Side-chain replacements in a minibinder against a Paenibacillus minor capsid protein

The target was the minor capsid protein from Paenibacillus: MAFIPMHQTAVISPFTGNDPDYNEPQYGADYSLACRFDEGVKLVRNRNGEEVVSVGAFLFDKLADISINDRLTFTNELGTVTTYDPLTISVIRDFSGRPILTEVSV

The starting minibinder was: QNASNLSPEEFERRLTEIAEEFIREIRANGGRPPADPELRDKMARVVRFFPPELARELRRLLQ

A model of the two together, with the target as the first chain:
């Protein structure tokens, strides 16, 4: 008897701009994507060349429409809901240059 | 086709197919990993998401 595979989805909250009066981020309508999420503390290098601590990584199919200012929400097996902000977004391409996976470190 | 409507089960099959294709392409390249260091690094980072037997073979091939 096989164990039921872990069904993983992430809820994406797309960034739409800052509130000009309070300089707070605003988000549009949420949507969901199938994903794999790997928890683990790792050092990653951000766009400014700085090493920052990542607590996990999401993997999405092909070219996911996720921007660095978006917010990702994940519910684990215990029902714990955690919100993450992307640190890096990397597109993995095949040998022909086609996008096959998107990795988002958080 | 960009972002997918795949179920989690379909996404798992995609990961298997991707891993198998990487192995096939490296073997067709004389067993040598891709010369592009960016592609090699990105492959190494995503290997942990692949089925264990394929992940082990890819780690071996990428060294």
């Amino acid at each position: 008897m096989a164990f039921i595979p872990m069904h993983q989805t992430a809820v994406i909250s797309p960034f739409t701009g800052n509130d000009p009066d309070y300089n707070e981020p605003q988000y549009g309508a949420d949507y969901s994507l199938a994903c794999r999420f790997d928890e683990g503390v790792k050092l990653v290098r951000n766009r400014n060349g700085e090493e920052v601590v990542s607590v996990g990584a999401f993997l999405f199919d092909k070219l996911a429409d996720i921007s660095i200012n978006d917010r990702l929400t994940f519910t684990n097996e215990l029902g714990t809901v955690t919100t993450y902000d992307p640190l890096t977004i990397s597109v993995i391409r095949d040998f022909s240059g086609r996008p096959i996976l998107t990795e988002v470190s958080v | 086709q960009n972002a997918s409507n795949l179920s989690p089960e379909e996404f798992e099959r995609r990961l298997t197919e991707i891993a198998e294709e990487f192995i096939r392409e490296i073997r067709a390249n004389g067993g040598r990993p891709p010369a592009d260091p960016e592609l090699r690094d990105k492959m190494a980072r995503v290997v942990r998401f692949f089925p264990p037997e394929l992940a082990r073979e890819l780690r071996r091939l990428l060294q």

All structures and binding outcomes described here were computational estimates, and none was measured.

Trial 1 applied Phe11Ile/Phe49Trp to the starting binder, the first reference. Phe11, in helix 1, lay against target Cys35, Arg36, Leu59, Phe60, Asp61 and Leu101, and Phe49, in helix 2, against target Arg36, Asp38 and Leu59. The pair was computed to be strongly unfavorable. No reliable binding mode emerged, suggesting that at least one site depended on the shape of phenylalanine.

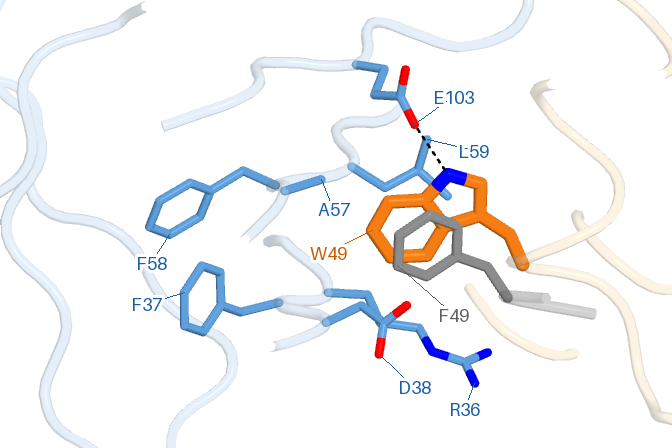
Phe49Trp, with the old side chain in gray, the new one in orange, and target residues including Arg36, Asp38 and Leu59 in blue. Throughout, dashed lines are the polar contacts of just the one model drawn; the text counts only contacts that most of the models share.

Trial 2, Pro34Phe/Phe49Tyr, changed a loop proline touching target Phe95 and added a hydroxyl to the ring beside target Arg36. This variant was expected to be a much weaker binder and could not be placed with confidence. Losing proline may have loosened the loop, although neither replacement was tested alone.

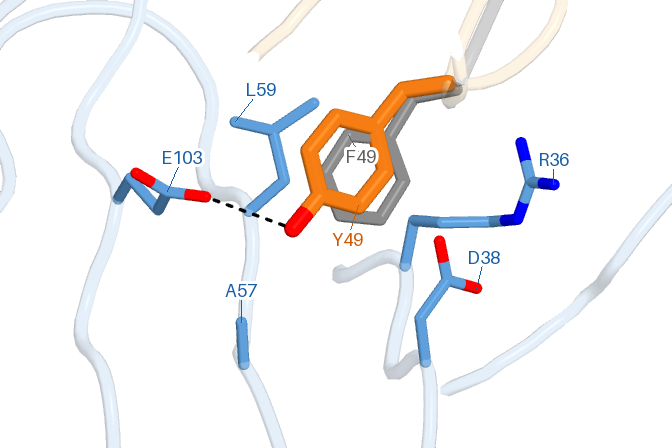
Phe49Tyr beside target Arg36, Asp38, Leu59 and Glu103.

Trial 3 introduced Phe22Tyr/Lys42Phe. In helix 1, Phe22 touched target Phe95 and Ile100; in helix 2, binder Lys42 touched target Ile92 and hydrogen-bonded to the backbone of target Val91. The computed effect was highly unfavorable, with no dependable complex. Burying a hydroxyl among nonpolar groups or crowding position 42 with a ring could have been responsible.

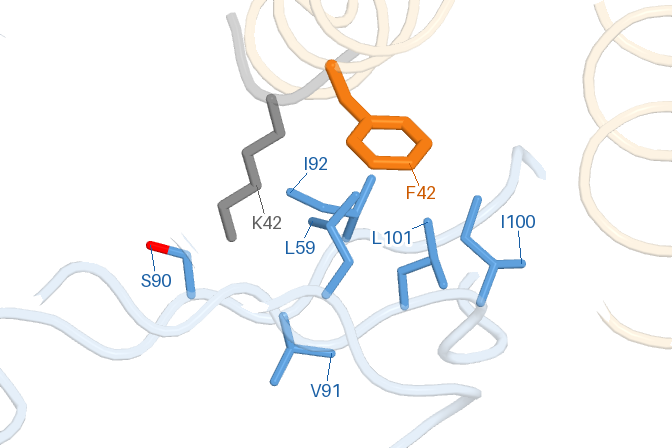
Lys42Phe near target Ser90, Val91 and Ile92.

In trial 4, Phe11Leu/Lys42Asn replaced the ring lying between target Arg36 and Leu101 and shortened the side chain that reached target Val91. A far weaker binder was expected, and its position on the target was uncertain. As in trial 1, an aliphatic residue may have been a poor substitute for the flat Phe11 ring.

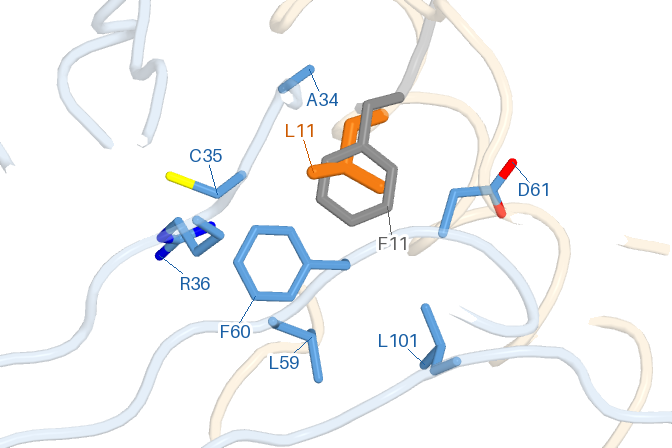
Phe11Leu among target Cys35, Arg36, Leu59 and Leu101.

Trial 5 tested Ala3Pro/Lys42Asp. Ala3, in the N-terminal loop, shared a backbone hydrogen bond with target Leu63, while binder Lys42 engaged target Val91 and Ile92. The replacements were computed to be favorable, and the variant became the reference. Pro3 made no lasting contact, Asp42 still touched target Ile92, and binder Pro8 gained contact with target Ala34. Both old hydrogen bonds disappeared, as did one from binder Arg45 to target Ser90, so the contacts did not readily explain the gain.

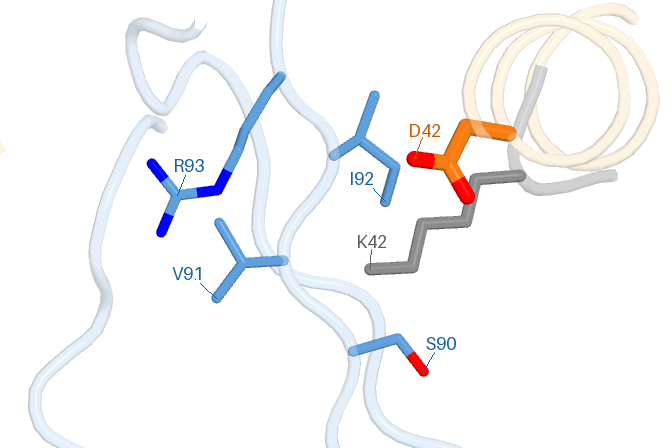
Lys42Asp beside target Val91, Ile92 and Arg93.

Trial 6 combined Glu12Asp/Glu21Tyr/Pro37Glu. In helix 1, Glu12 touched target Pro5 and Met6 and formed a salt bridge with target Arg36, while Glu21 sat near the like charge of target Asp94. Pro37, in helix 2, had no regular partner. Expected to be a stronger binder, this design took over as the reference. Asp12 kept the salt bridge and hydrogen-bonded to the backbone of target His7, and Glu37 stayed free of the target. Tyr21 lay against target Asp94 and Phe95 and hydrogen-bonded to the latter's backbone. Elsewhere, binder Phe49 gained contact with target Ala57. Exchanging charge repulsion for aromatic packing plausibly helped, though its share was not isolated.

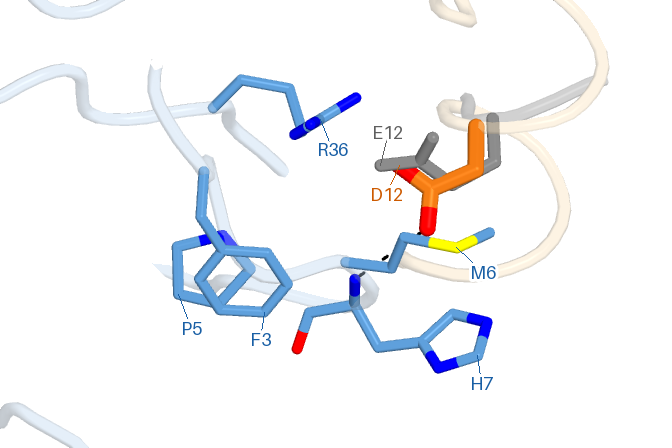
Glu12Asp with target Met6, His7 and Arg36.

Trial 7 made the replacements Asn2Pro/Glu20Ala/Val47Ala. Loop residue Asn2 only grazed target Leu33, and neither Glu20 in helix 1 nor Val47 in helix 2 held a target contact. The set was computed to be favorable and was carried forward in the reference. None of the new residues engaged the target consistently, so any benefit may have come through the binder's own conformation or charge.

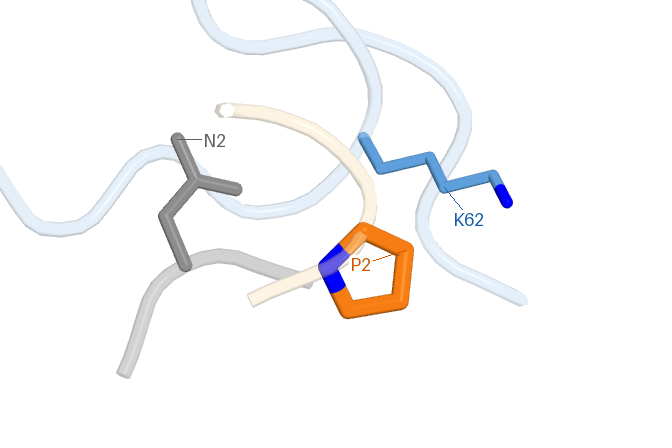
Asn2Pro near target Lys62, with the earlier binder overlaid on the variant's pose.

Trial 8, Tyr21Arg/Glu25Val/Leu39Ala, altered three residues that touched target Phe95, two in helix 1 and one in helix 2. The result was expected to be a much weaker binder. Val25 and Ala39 still reached that ring, but Arg21 lost the tyrosine's contacts, and binder Phe11 parted from target Arg36. Thinner packing around target Phe95 was a likely cause.

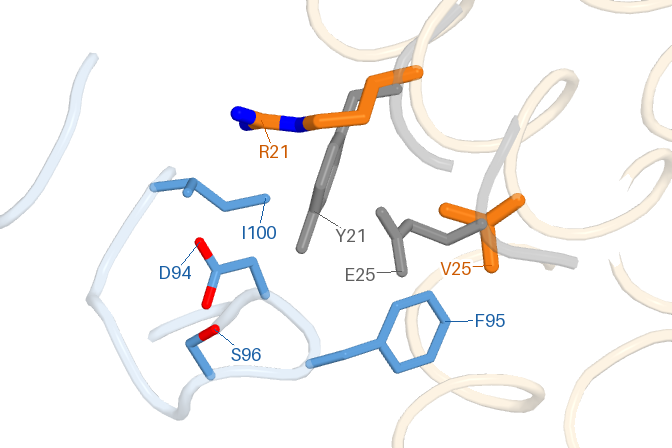
Tyr21Arg and Glu25Val near target Asp94, Phe95 and Ile100.

Trial 9 examined Leu6Val/Pro8Arg. Leu6, in the N-terminal loop, rested on target Asp61, and Pro8, early in helix 1, on target His7, Gln8 and Ala34. Computation rated the pair strongly unfavorable. Both new residues kept those partners, and Arg8 added a hydrogen bond to target His7, but binder Phe11 lost contact with target Arg36. The local contacts did not explain so large a decline; the start of the helix may have shifted.

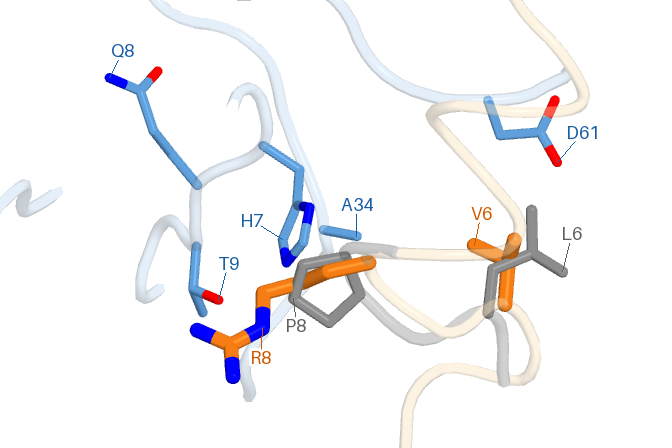
Pro8Arg and Leu6Val with target His7, Gln8, Ala34 and Asp61.

In trial 10, Leu6Phe/Ile18Val enlarged the loop residue on target Asp61 and trimmed a helix 1 residue lying on target Ile100 and Leu101. The expectation was a far weaker binder. Phe6 touched target Ala34 instead, Val18 kept its partners, and binder Phe50 reached target Leu101. A displaced loop or a less completely filled hydrophobic patch could have accounted for the loss.

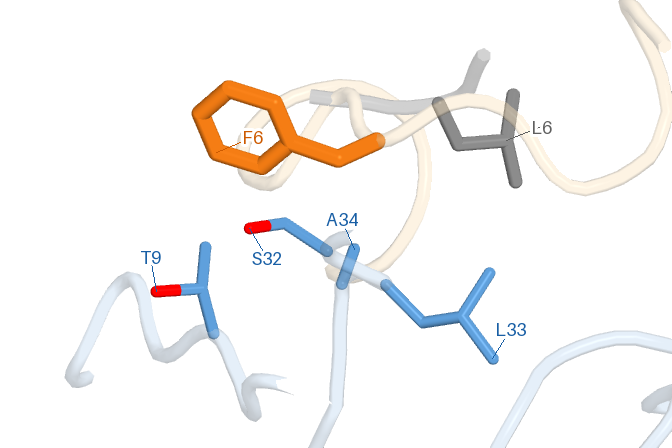
Leu6Phe near target Thr9, Leu33 and Ala34, with the earlier binder overlaid on the variant's pose.

Trial 11 introduced Pro2Trp/Glu9Lys/Tyr21Arg. Pro2 had no stable contact, Glu9 in helix 1 touched target His7, and Tyr21 engaged target Asp94 and Phe95. The combination was computed to be unfavorable. Trp2 merely brushed target Lys62 and Leu63, Lys9 remained on target His7, and Arg21 approached the like charge of target Arg98. With charges of both signs nearby, position 21 appeared better suited to neutral tyrosine than to glutamate or arginine.

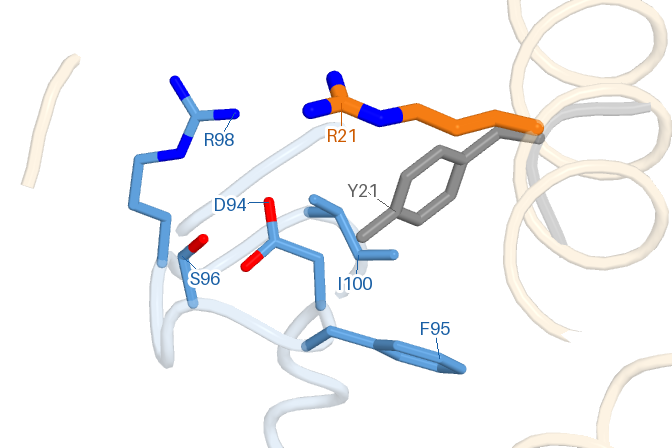
Tyr21Arg beside target Asp94, Phe95 and Arg98.

Trial 12 changed helix 1 through Arg14Lys/Leu15Tyr/Ile18Ala. Arg14 formed a salt bridge with target Asp61, Leu15 touched target Arg36 and Leu101, and Ile18 covered target Ile100 and Leu101. This design was expected to be a much weaker binder, and no credible complex was obtained. Alanine may have left a gap and tyrosine crowded its neighbors, while lysine preserved arginine's charge but not its hydrogen-bonding geometry.

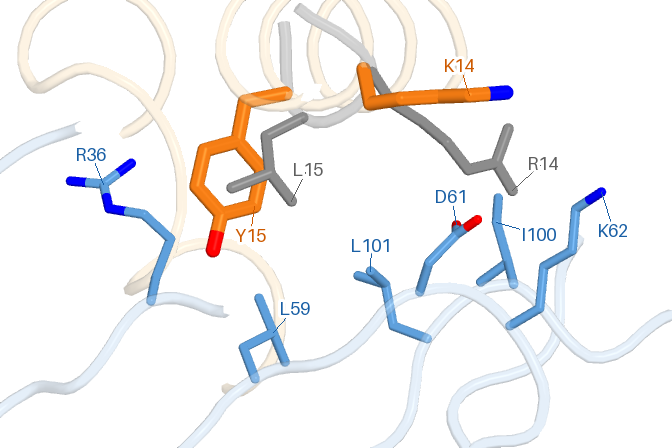
Arg14Lys and Leu15Tyr, overlaid on the earlier pose, near target Arg36, Asp61 and Leu101.

Trial 13 tested Glu9Val/Phe11Tyr/Asp12Gln. Glu9 touched target His7, Phe11 nestled against the target strands bearing Arg36 and Leu59, and Asp12 in this reference only skimmed target Met6, His7 and Arg36. The replacements were computed to be highly unfavorable, leaving the binding mode unresolved. The Phe11 site may have lacked room for a hydroxyl, although every replacement there came with other changes.

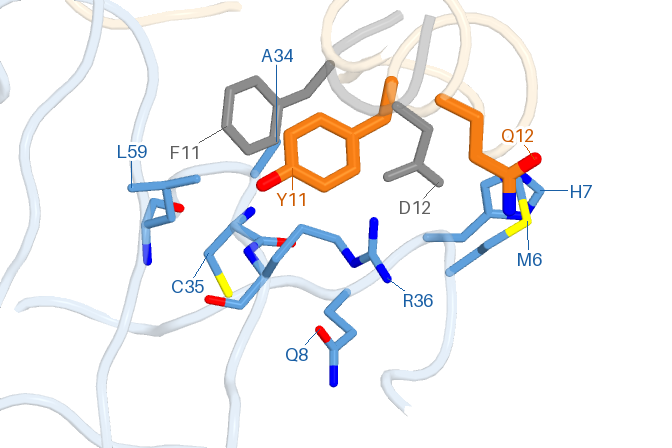
Phe11Tyr and Asp12Gln, overlaid on the earlier pose, near target His7, Arg36 and Leu59.

Trial 14 comprised Pro3Trp/Ile18Met/Tyr21Trp. Pro3 had no persistent partner, Ile18 met target Ile100 and Leu101, and Tyr21 bonded to the backbone of target Phe95. A far weaker binder was expected. Without a trustworthy pose, the cause could only be inferred: tryptophan lacks the tyrosine hydroxyl, and flexible methionine may have fitted less snugly than isoleucine.

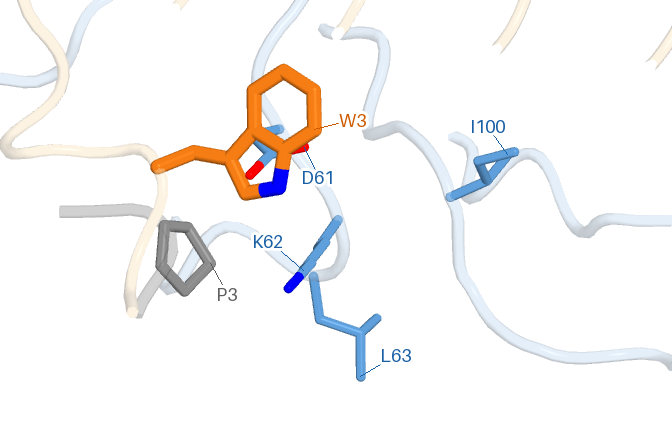
Pro3Trp, overlaid on the earlier pose, near target Asp61, Lys62 and Leu63.

In trial 15, Phe22Leu/Glu25Phe replaced two helix 1 residues that both touched target Phe95. The computed effect was unfavorable. Leu22 contacted target Ile100 instead, while Phe25 and binder Ile26 lay against target Phe95. Binder Val46 and Phe50 gained contacts with target Leu59 and Leu101, respectively, but binder Tyr21 lost its packing and hydrogen bond with target Phe95. The added hydrophobic contact apparently did not make up for disturbing that arrangement.

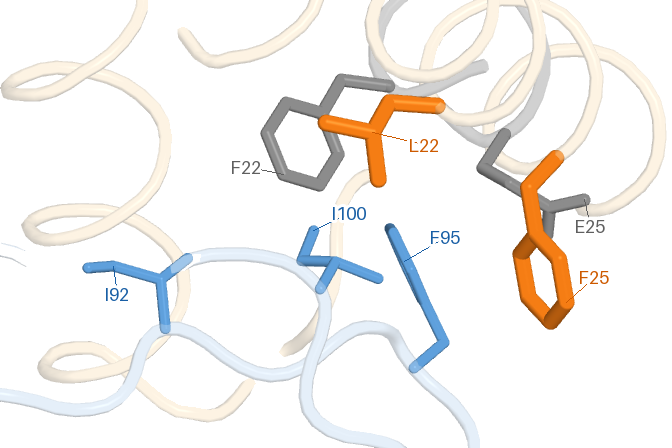
Phe22Leu and Glu25Phe with target Ile92, Phe95 and Ile100.

Trial 16 applied Glu25Leu/Arg48Asn/Phe49Val. Glu25 touched target Phe95, Arg48 in helix 2 formed salt bridges with target Asp38 and Glu103, and Phe49 covered target Arg36, Asp38, Ala57 and Leu59. The variant was expected to be a much weaker binder and had no well-defined placement. Short, neutral asparagine could not supply the salt bridges, and valine probably left much of the ring's site empty.

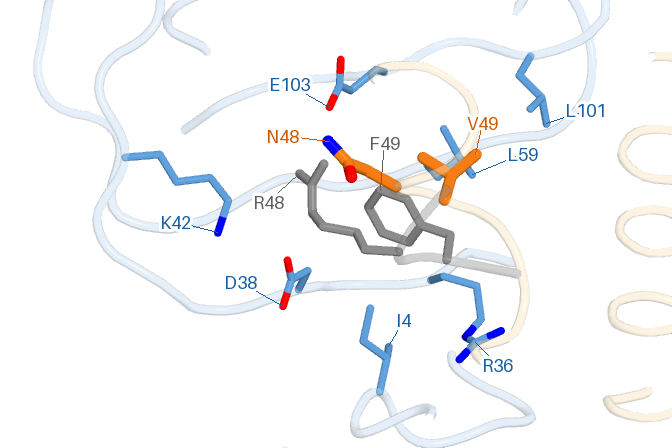
Phe49Val and Arg48Asn, overlaid on the earlier pose, near target Asp38, Leu59 and Glu103.

Trial 17 paired Pro8Met/Phe49Tyr, changing the proline on target His7, Gln8 and Ala34 and the ring over target Ala57 and Leu59. The pair was computed to be unfavorable. Tyr49 hydrogen-bonded to target Glu103 but lost target Ala57, Met8 lost target Ala34, and binder Phe11 no longer touched target Leu101. Tyrosine could thus be accommodated at position 49 in this background, but the new bond seemingly did not offset the lost packing.

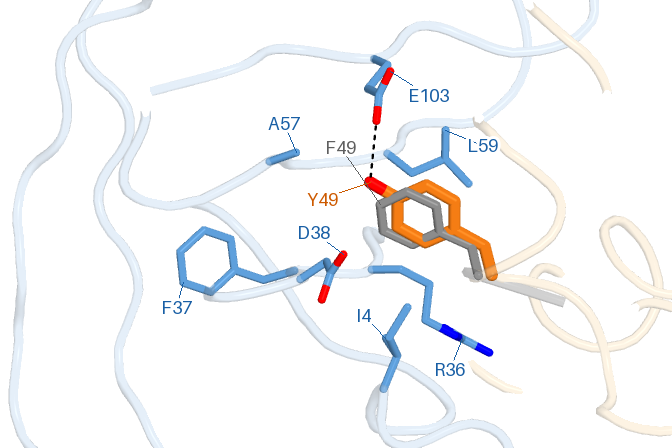
Phe49Tyr among target Arg36, Asp38, Ala57, Leu59 and Glu103.

The best design overall was the reference from trial 7, carrying Asn2Pro/Ala3Pro/Glu12Asp/Glu20Ala/Glu21Tyr/Pro37Glu/Lys42Asp/Val47Ala. Its interface was predicted with confidence, and it was expected to be a much stronger binder than the starting design. Its sequence was: QPPSNLSPEEFDRRLTEIAAYFIREIRANGGRPPADEELRDDMARVARFFPPELARELRRLLQ

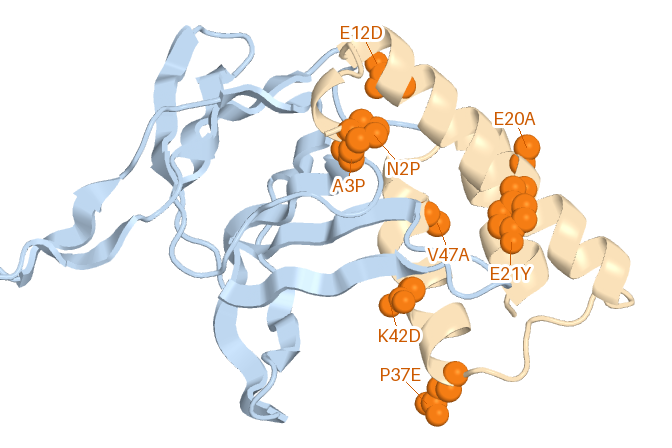
The final complex, with the target in pale blue, the binder in pale orange, and side chains that differ from the start as orange spheres.

Taken together, the predictions favored binder Phe11 and Phe49 on the target strands around Arg36 and Leu59, with the aliphatic binder residues Leu15 and Ile18 covering target Leu101. They favored arginine at binder positions 14 and 48, the first facing target Asp61 and the second target Asp38 and Glu103. Around target Phe95, the preferred binder offered Phe22, Pro34, Leu39 and Met43 for nonpolar packing, and Tyr21 as a neutral ring that also hydrogen-bonded to the backbone. Binder Leu6 and Pro8 were best retained near the start of helix 1.

Because replacements always came in groups, these preferences remained inferences. The predictions disfavored sets that reshaped the central hydrophobic side chains, removed those arginines or put a charge at position 21, and an added hydrogen bond alone was no sign of improvement. The favored sets left the core intact and changed residues at the rim of the interface or away from it.